# Reshaping a minibinder for a DUF397 protein

The target is a DUF397 domain-containing protein from Actinoplanes, or possibly one domain of it.

Target sequence: MIDIAALVENQQALTEKYQNTRFHKSSRSQGDSNCVTVGVADDGRVAVRDTKLGPNSPTLEFTASEWAAFKEGVLRGEF

Starting binder, 71 residues: MSEEEIKEMKLMITEYFAMIVKKAIKEGTEETREILKEALKAYEIFTSYSGGNEEILKEVYEVMKKLAEEL

A model of the two together, with the target as the first chain:
């Protein structure tokens, strides 16, 4: 079951965690204003945002291992 | 929908998407990869149309929820 209050609190925490993290567009992005951006925290976790969703864009966070597996799957054409 | 309801729906879409991505990369089966492909298409629609079409947002939510339930 999805708990909206918990999701809101988590998003606030992620916003604070990544407030000083530099986010970079992917090399495959088209255009600078509406793209997927990625930031890596000091603990090795990876945040993904999409600027098209505006200032309220939810942050998606992966562990380093989750991110590595996702990148490998994309590079291999698995999805 | 109100602005609050829209914000909450975007959060739920993102959470379902996160669940699908993480489950698919952990399992690595043909079935979970196909589900992830569909989720990626739905997510692209979500990010491309987020600026004002609430009906599309509702449709993406239902698709994401269904895909997450198939895991």
């Amino acid at each position: 079951m999805i708990d909206i209050a918990a999701l809101v609190e988590n998003q606030q925490a992620l916003t604070e965690k990544y407030q000083n993290t530099r986010f970079h567009k992917s090399s495959r992005s088209q255009g600078d204003s509406n793209c997927v951006t990625v930031g890596v925290a000091d603990d090795g976790r990876v945040a993904v945002r999409d600027t098209k969703l505006g200032p309220n864009s939810p942050t998606l966070e992966f562990t380093a291992s989750e991110w590595a597996a996702f990148k490998e799957g994309v590079l291999r054409g698995e999805f | 929908m109100s602005e609050e309801e829209i914000k909450e729906m975007k959060l739920m879409i993102t959470e379902y998407f996160a669940m699908i991505v993480k489950k698919a990369i952990k399992e690595g089966t043909e079935e979970t990869r196909e589900i992830l492909k569909e989720a990626l298409k739905a997510y692209e629609i979500f990010t491309s149309y987020s600026g004002g079409n609430e009906e599309i947002l509702k449709e993406v939510y239902e698709v994401m929820k269904k895909l997450a339930e198939e895991l």

The target's site includes aliphatic side chains near its N-terminus (Ile2, Ile4, Leu7, Val8), a stretch bearing Lys52, Leu53, Pro58 and Leu60, and three phenylalanines (Phe62, Phe70, Phe79) accompanied by Glu66 and Glu78. The binder meets it with two helices.

Every structure and every verdict on binding here comes from prediction, not measurement. Each design makes two substitutions in the template, meaning the best binder so far.

## Isoleucine in place of Val21, glutamate in place of Ser48

Val21, on the binder's first helix, rests against target Phe62 and Phe70. Ser48, on the second, grazes target Lys52.

The pair is predicted to be helpful and enters the template. Ile21 keeps both aromatic partners, while Glu48 forms a salt bridge with Lys52. The extra carbon, the charge pairing or both could be responsible.

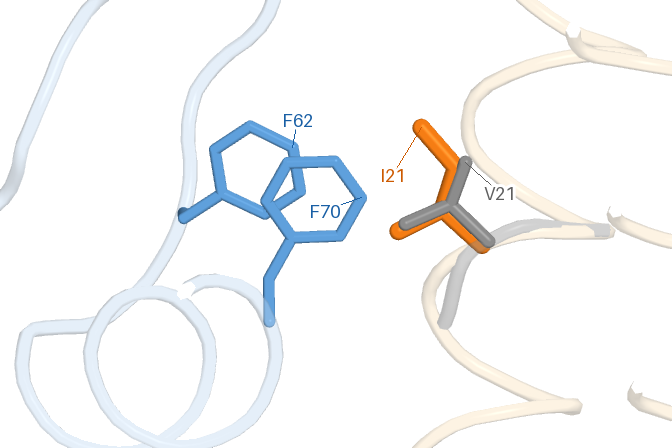
Isoleucine (orange) in place of Val21 (gray), with target Phe62 and Phe70 (blue). In every panel, a dashed line is a polar contact in that particular model; the text follows the consensus of the predictions, so the two can differ.

## Methionine in place of Tyr16, glutamate in place of Phe46

Tyr16, on the first helix, touches target Ile2, and Phe46, on the second, covers target Leu53.

This design scores far below the template and has no reliable docked position. A charge beside leucine is a plausible culprit, though methionine may contribute.

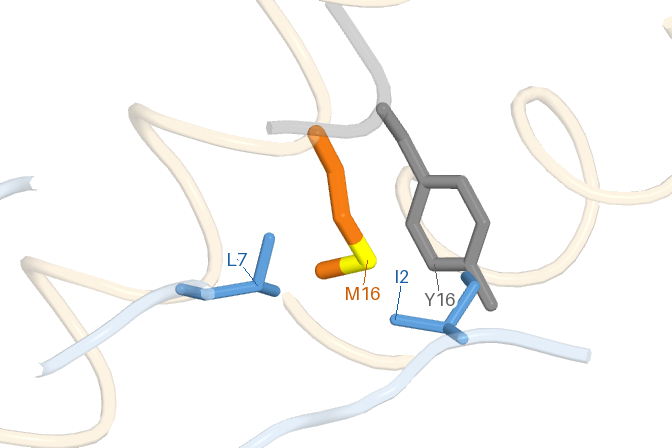
Methionine in place of Tyr16, with target Ile2 and Leu7.

## Leucine in place of Thr14, arginine in place of Tyr16

Along the first helix, Thr14 sits against target Pro58 and Leu60, and Tyr16 against target Ile2.

Predicted binding is much weaker, and the complex becomes uncertain. Leucine may crowd threonine's space, and arginine brings charge to a nonpolar partner.

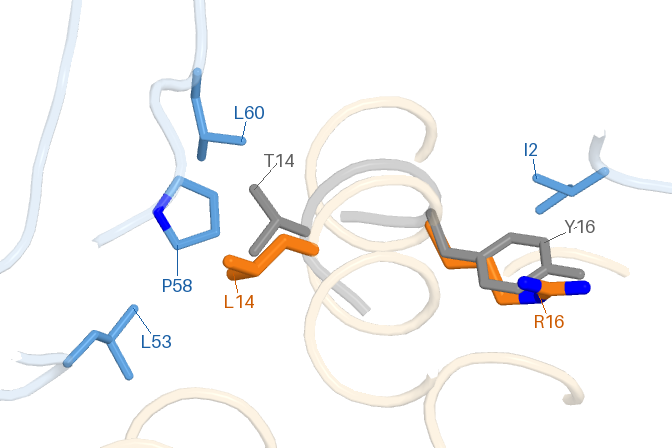
Leucine in place of Thr14 and arginine in place of Tyr16, with target Ile2, Pro58 and Leu60.

## Alanine in place of Phe46, leucine in place of Thr47

Both original residues contact target Leu53, and Thr47 also meets target Asp50 and Lys52.

The substitutions are predicted to be very harmful, leaving no trustworthy contacts to inspect. Alanine probably uncovers Leu53, while leucine may suit the charged neighbours poorly.

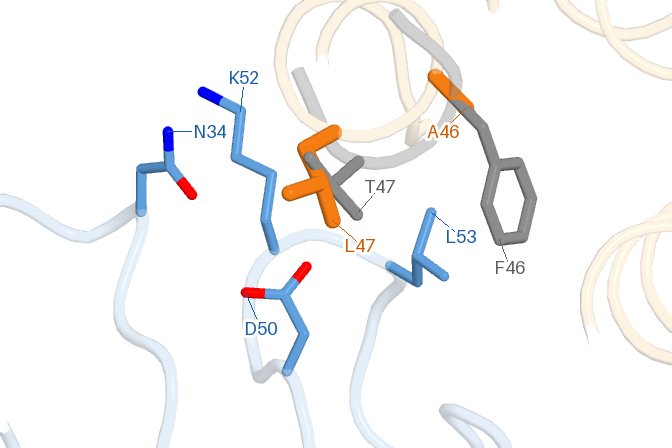
Alanine in place of Phe46 and leucine in place of Thr47, with target Asp50, Lys52 and Leu53.

## Methionine in place of Leu11, tyrosine in place of Phe46

Leu11, on the first helix, nestles among target Leu7, Val8, Gln11 and Pro58. Phe46 lies on target Leu53.

The design is predicted to bind far worse and cannot be placed reliably. Both changes are conservative, which suggests that at least one position is particular about shape or polarity.

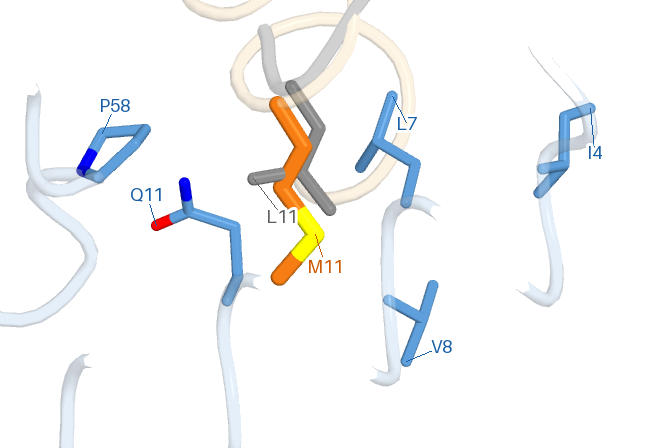
Methionine in place of Leu11, with target Leu7, Val8, Gln11 and Pro58.

## Asparagine in place of Glu15, glycine in place of Leu36

Glu15, on the first helix, lies along target Ile2 and Leu7. Leu36, on the second, meets target Phe79.

The result scores below the template. Asn15 keeps only Leu7, Gly36 hardly reaches Phe79, and binder Ile21 loses target Phe62. Binder Ala24 picks up Phe79, but apparently cannot make up for the shorter side chains.

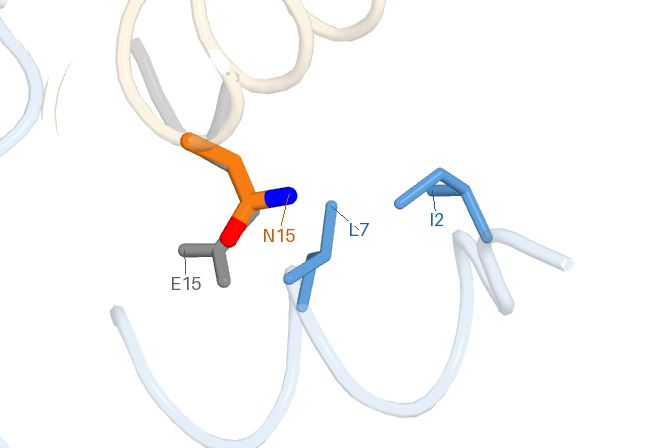
Asparagine in place of Glu15, with target Ile2 and Leu7.

## Proline in place of Glu15, leucine in place of Ile21

Glu15 contacts target Ile2 and Leu7, while Ile21 leans on target Phe62 and Phe70.

Modelled binding falls sharply, with no dependable arrangement of the chains. Proline lacks the backbone hydrogen that a helix needs and probably distorts this one, obscuring leucine's effect.

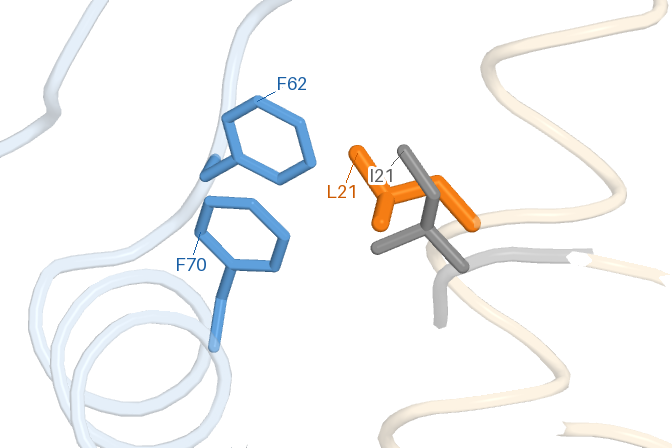
Leucine in place of Ile21, with target Phe62 and Phe70.

## Proline in place of Leu11, methionine in place of Phe46

Leu11 spans the target's N-terminal helix and Pro58, and Phe46 presses on target Leu53.

This design scores far below the template, and its docking is unresolved. Proline may disrupt the first helix, while methionine trades a rigid ring for a flexible chain.

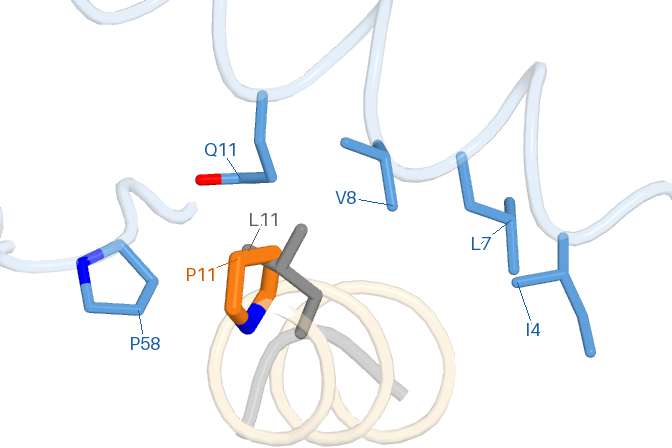
Proline in place of Leu11, with target Leu7, Val8, Gln11 and Pro58.

## Lysine in place of Arg33, proline in place of Gly51

Arg33, on the second helix, touches target Glu78. Gly51, in the following loop, has no consistent partner.

The pair is predicted to strengthen binding, and both are carried forward. Lys33 makes a salt bridge with Glu78, while Pro51 only brushes target Lys52. The gain may reflect the new charge pair or a stiffer loop.

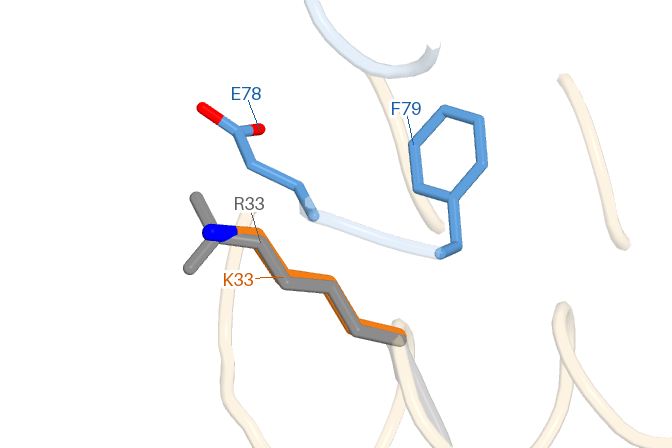
Lysine in place of Arg33, with target Glu78 and Phe79.

## Tyrosine in place of Lys10, serine in place of Thr14

Lys10, on the first helix, skims target Pro58, whereas Thr14 engages both Pro58 and Leu60.

The design is predicted to bind much worse. Tyr10 reaches target Leu53, Asn56 and Pro58, but Ser14 drops Leu60, and binder Glu48 loses its salt bridge. Those losses seem to outweigh the added contacts.

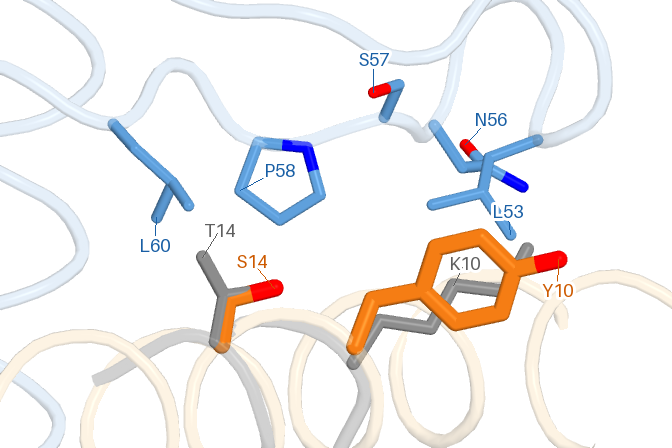
Tyrosine in place of Lys10 and serine in place of Thr14, with target Leu53, Asn56, Pro58 and Leu60.

## Arginine in place of Tyr16, phenylalanine in place of Tyr43

Tyr16 rests on target Ile2, and Tyr43, on the second helix, just reaches target Leu53.

Together the changes are predicted to be very harmful. Arg16 still touches Ile2, but binder Met12 and Glu15 no longer do, and Phe43 has no lasting contact. Arginine's charge may unsettle the packing around Ile2.

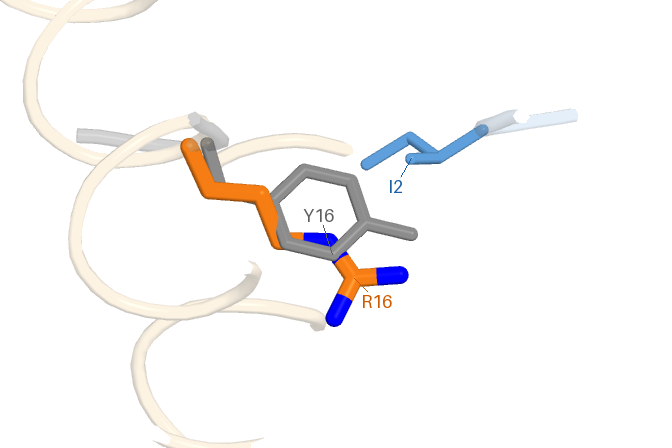
Arginine in place of Tyr16, with target Ile2.

## Isoleucine in place of Glu15, alanine in place of Glu48

Glu15 lies against target Ile2 and Leu7, and Glu48 pairs with target Lys52.

The design scores far lower and yields no convincing complex. Alanine cannot form the salt bridge, and branched isoleucine may fit poorly where slender glutamate lies.

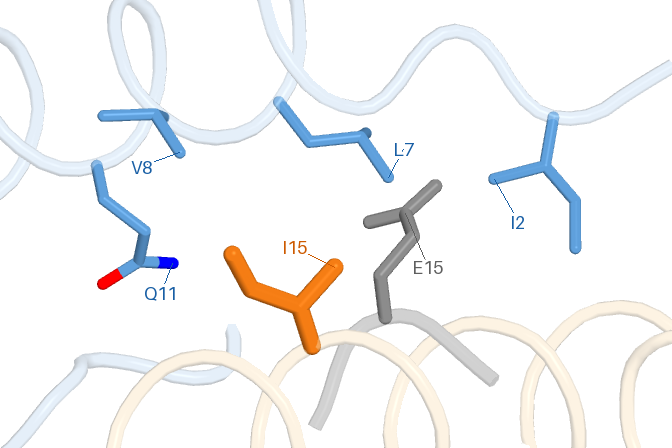
Isoleucine in place of Glu15, with target Ile2, Leu7, Val8 and Gln11.

## Serine in place of Glu15, glutamate in place of Ile21

Glu15 borders target Ile2 and Leu7, while Ile21 faces target Phe62 and Phe70.

These substitutions are predicted to weaken binding greatly, leaving the binder's placement in doubt. Burying a carboxylate against aromatic rings is probably costly, and serine offers little reach.

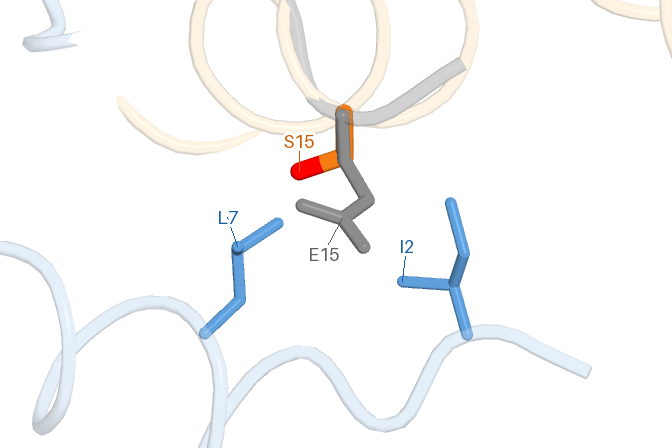
Serine in place of Glu15, overlaid on the template's pose, with target Ile2 and Leu7.

## Isoleucine in place of Lys37, valine in place of Tyr43

On the second helix, Lys37 lies against target Phe79, and Tyr43 grazes target Leu53.

Predicted binding is far worse, with no reliable interface to explain it. Both new side chains branch next to the backbone, which may strain the helix.

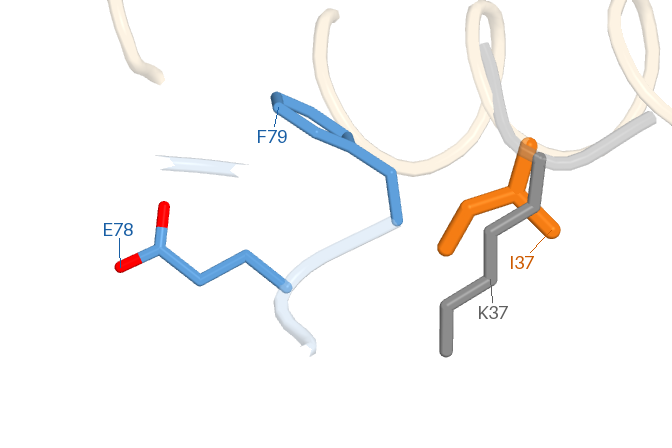
Isoleucine in place of Lys37, with target Glu78 and Phe79.

## Threonine in place of Leu11, alanine in place of Thr14

Leu11 touches target Leu7, Val8, Gln11 and Pro58, and Thr14 touches Pro58 and Leu60.

This design falls far below the template in score. Thr11 gives up Val8 and Pro58, Ala14 gives up Leu60, and binder Met12 and Glu15 lose target Ile2. The smaller side chains probably leave the interface underfilled.

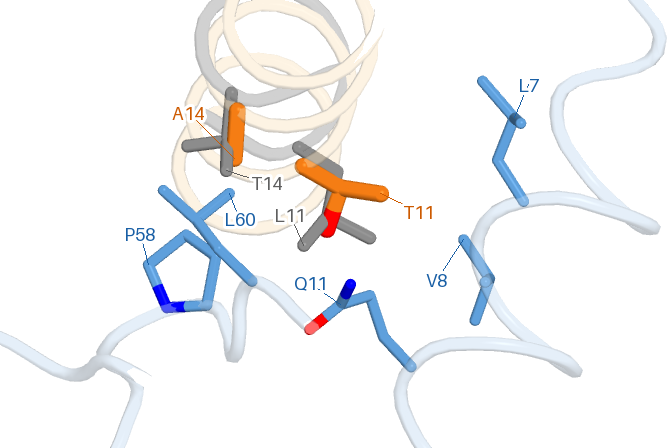
Threonine in place of Leu11 and alanine in place of Thr14, with target Leu7, Val8, Pro58 and Leu60.

## Leucine in place of Tyr16, aspartate in place of Pro51

Tyr16 contacts target Ile2, and Pro51 lightly touches target Lys52.

The design is predicted to bind better and becomes the template. Leu16 reaches both Ile2 and Leu7 of the target, while Asp51 has no stable partner. Nearby, binder Met12 takes over target Leu7 and Val8 from binder Leu11. This repacking may explain the gain, though a loop effect remains possible.

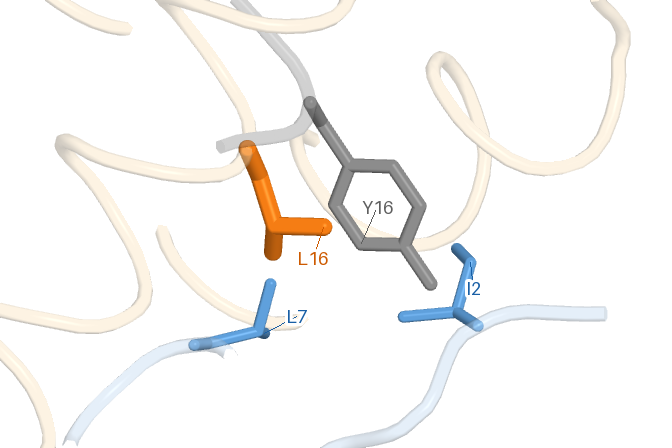
Leucine in place of Tyr16, with target Ile2 and Leu7.

## Isoleucine in place of Leu11, tryptophan in place of Leu36

Leu11 now meets target Gln11 and Pro58, and Leu36 sits on target Phe79.

The pair is predicted to be strongly harmful. Ile11 trades Pro58 for target Leu7 and Val8, which binder Met12 loses. Trp36 leaves Phe79 for target Phe70 and Gly73, perhaps because its ring is too large for leucine's space.

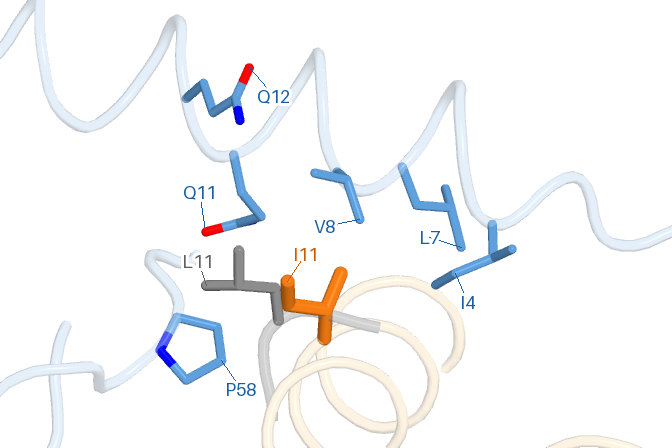
Isoleucine in place of Leu11, with target Leu7, Val8, Gln11 and Pro58.

## Tyrosine in place of Lys10, glutamate in place of Ala18

These first-helix residues make only glancing contact, Lys10 with target Pro58 and Ala18 with target Leu60.

The design scores far below the template. Yet Tyr10 settles against target Leu53 and Pro58, and Glu18 meets Leu60 and hydrogen-bonds to the backbone of target Glu61. The contacts do not explain the drop, though partly burying a charge might.

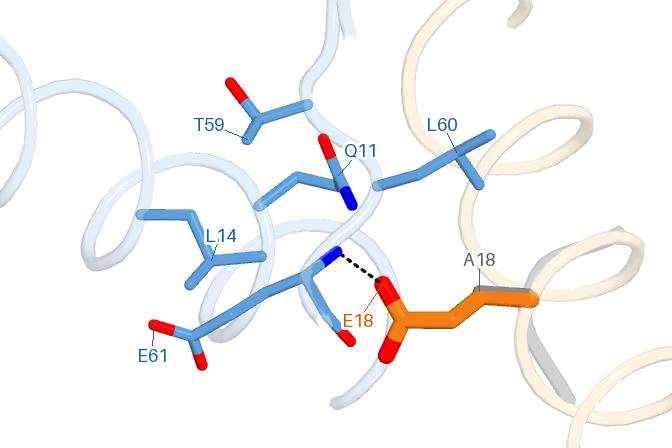
Glutamate in place of Ala18, with target Thr59, Leu60 and Glu61.

## The resulting binder: Leu16, Ile21, Lys33, Glu48 and Asp51

The best design carries these five substitutions and scores far above the starting binder, with a confidently predicted interface.

Final sequence: MSEEEIKEMKLMITELFAMIIKKAIKEGTEETKEILKEALKAYEIFTEYSDGNEEILKEVYEVMKKLAEEL

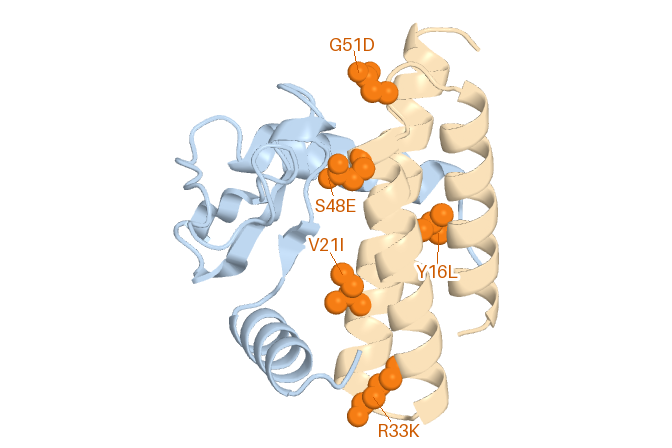
The final complex, with the target pale blue, the binder pale orange and the substituted side chains as orange spheres.

## What this target wants

Because the substitutions come in pairs, preferences at single positions are inferences. On the binder's first helix, the predictions favor well-fitted nonpolar side chains: Leu11, Met12 and Leu16 against the target's N-terminal region, Phe17 on target Leu60, and Ile21 and Ile25 around target Phe70. Binder Thr14 reaches Leu60 where serine and alanine do not. On the second helix, they favor Leu36, Lys37 and Leu40 around target Phe79, and Phe46 and Thr47 on target Leu53.

Polar contacts complete the modelled interface. Binder Lys22 and Lys33 form salt bridges with target Glu66 and Glu78, respectively, and binder Glu15 hydrogen-bonds to target Asn10 and Gln11. Binder Glu48 stays against target Lys52, although their salt bridge is absent from the final model.

The predictions disfavor proline within the first helix, new charges facing hydrophobic patches, and large size changes at binder position 36. Every design that replaces binder Leu11, Thr14, Glu15 or Phe46 scores lower, so those are sensible residues to keep.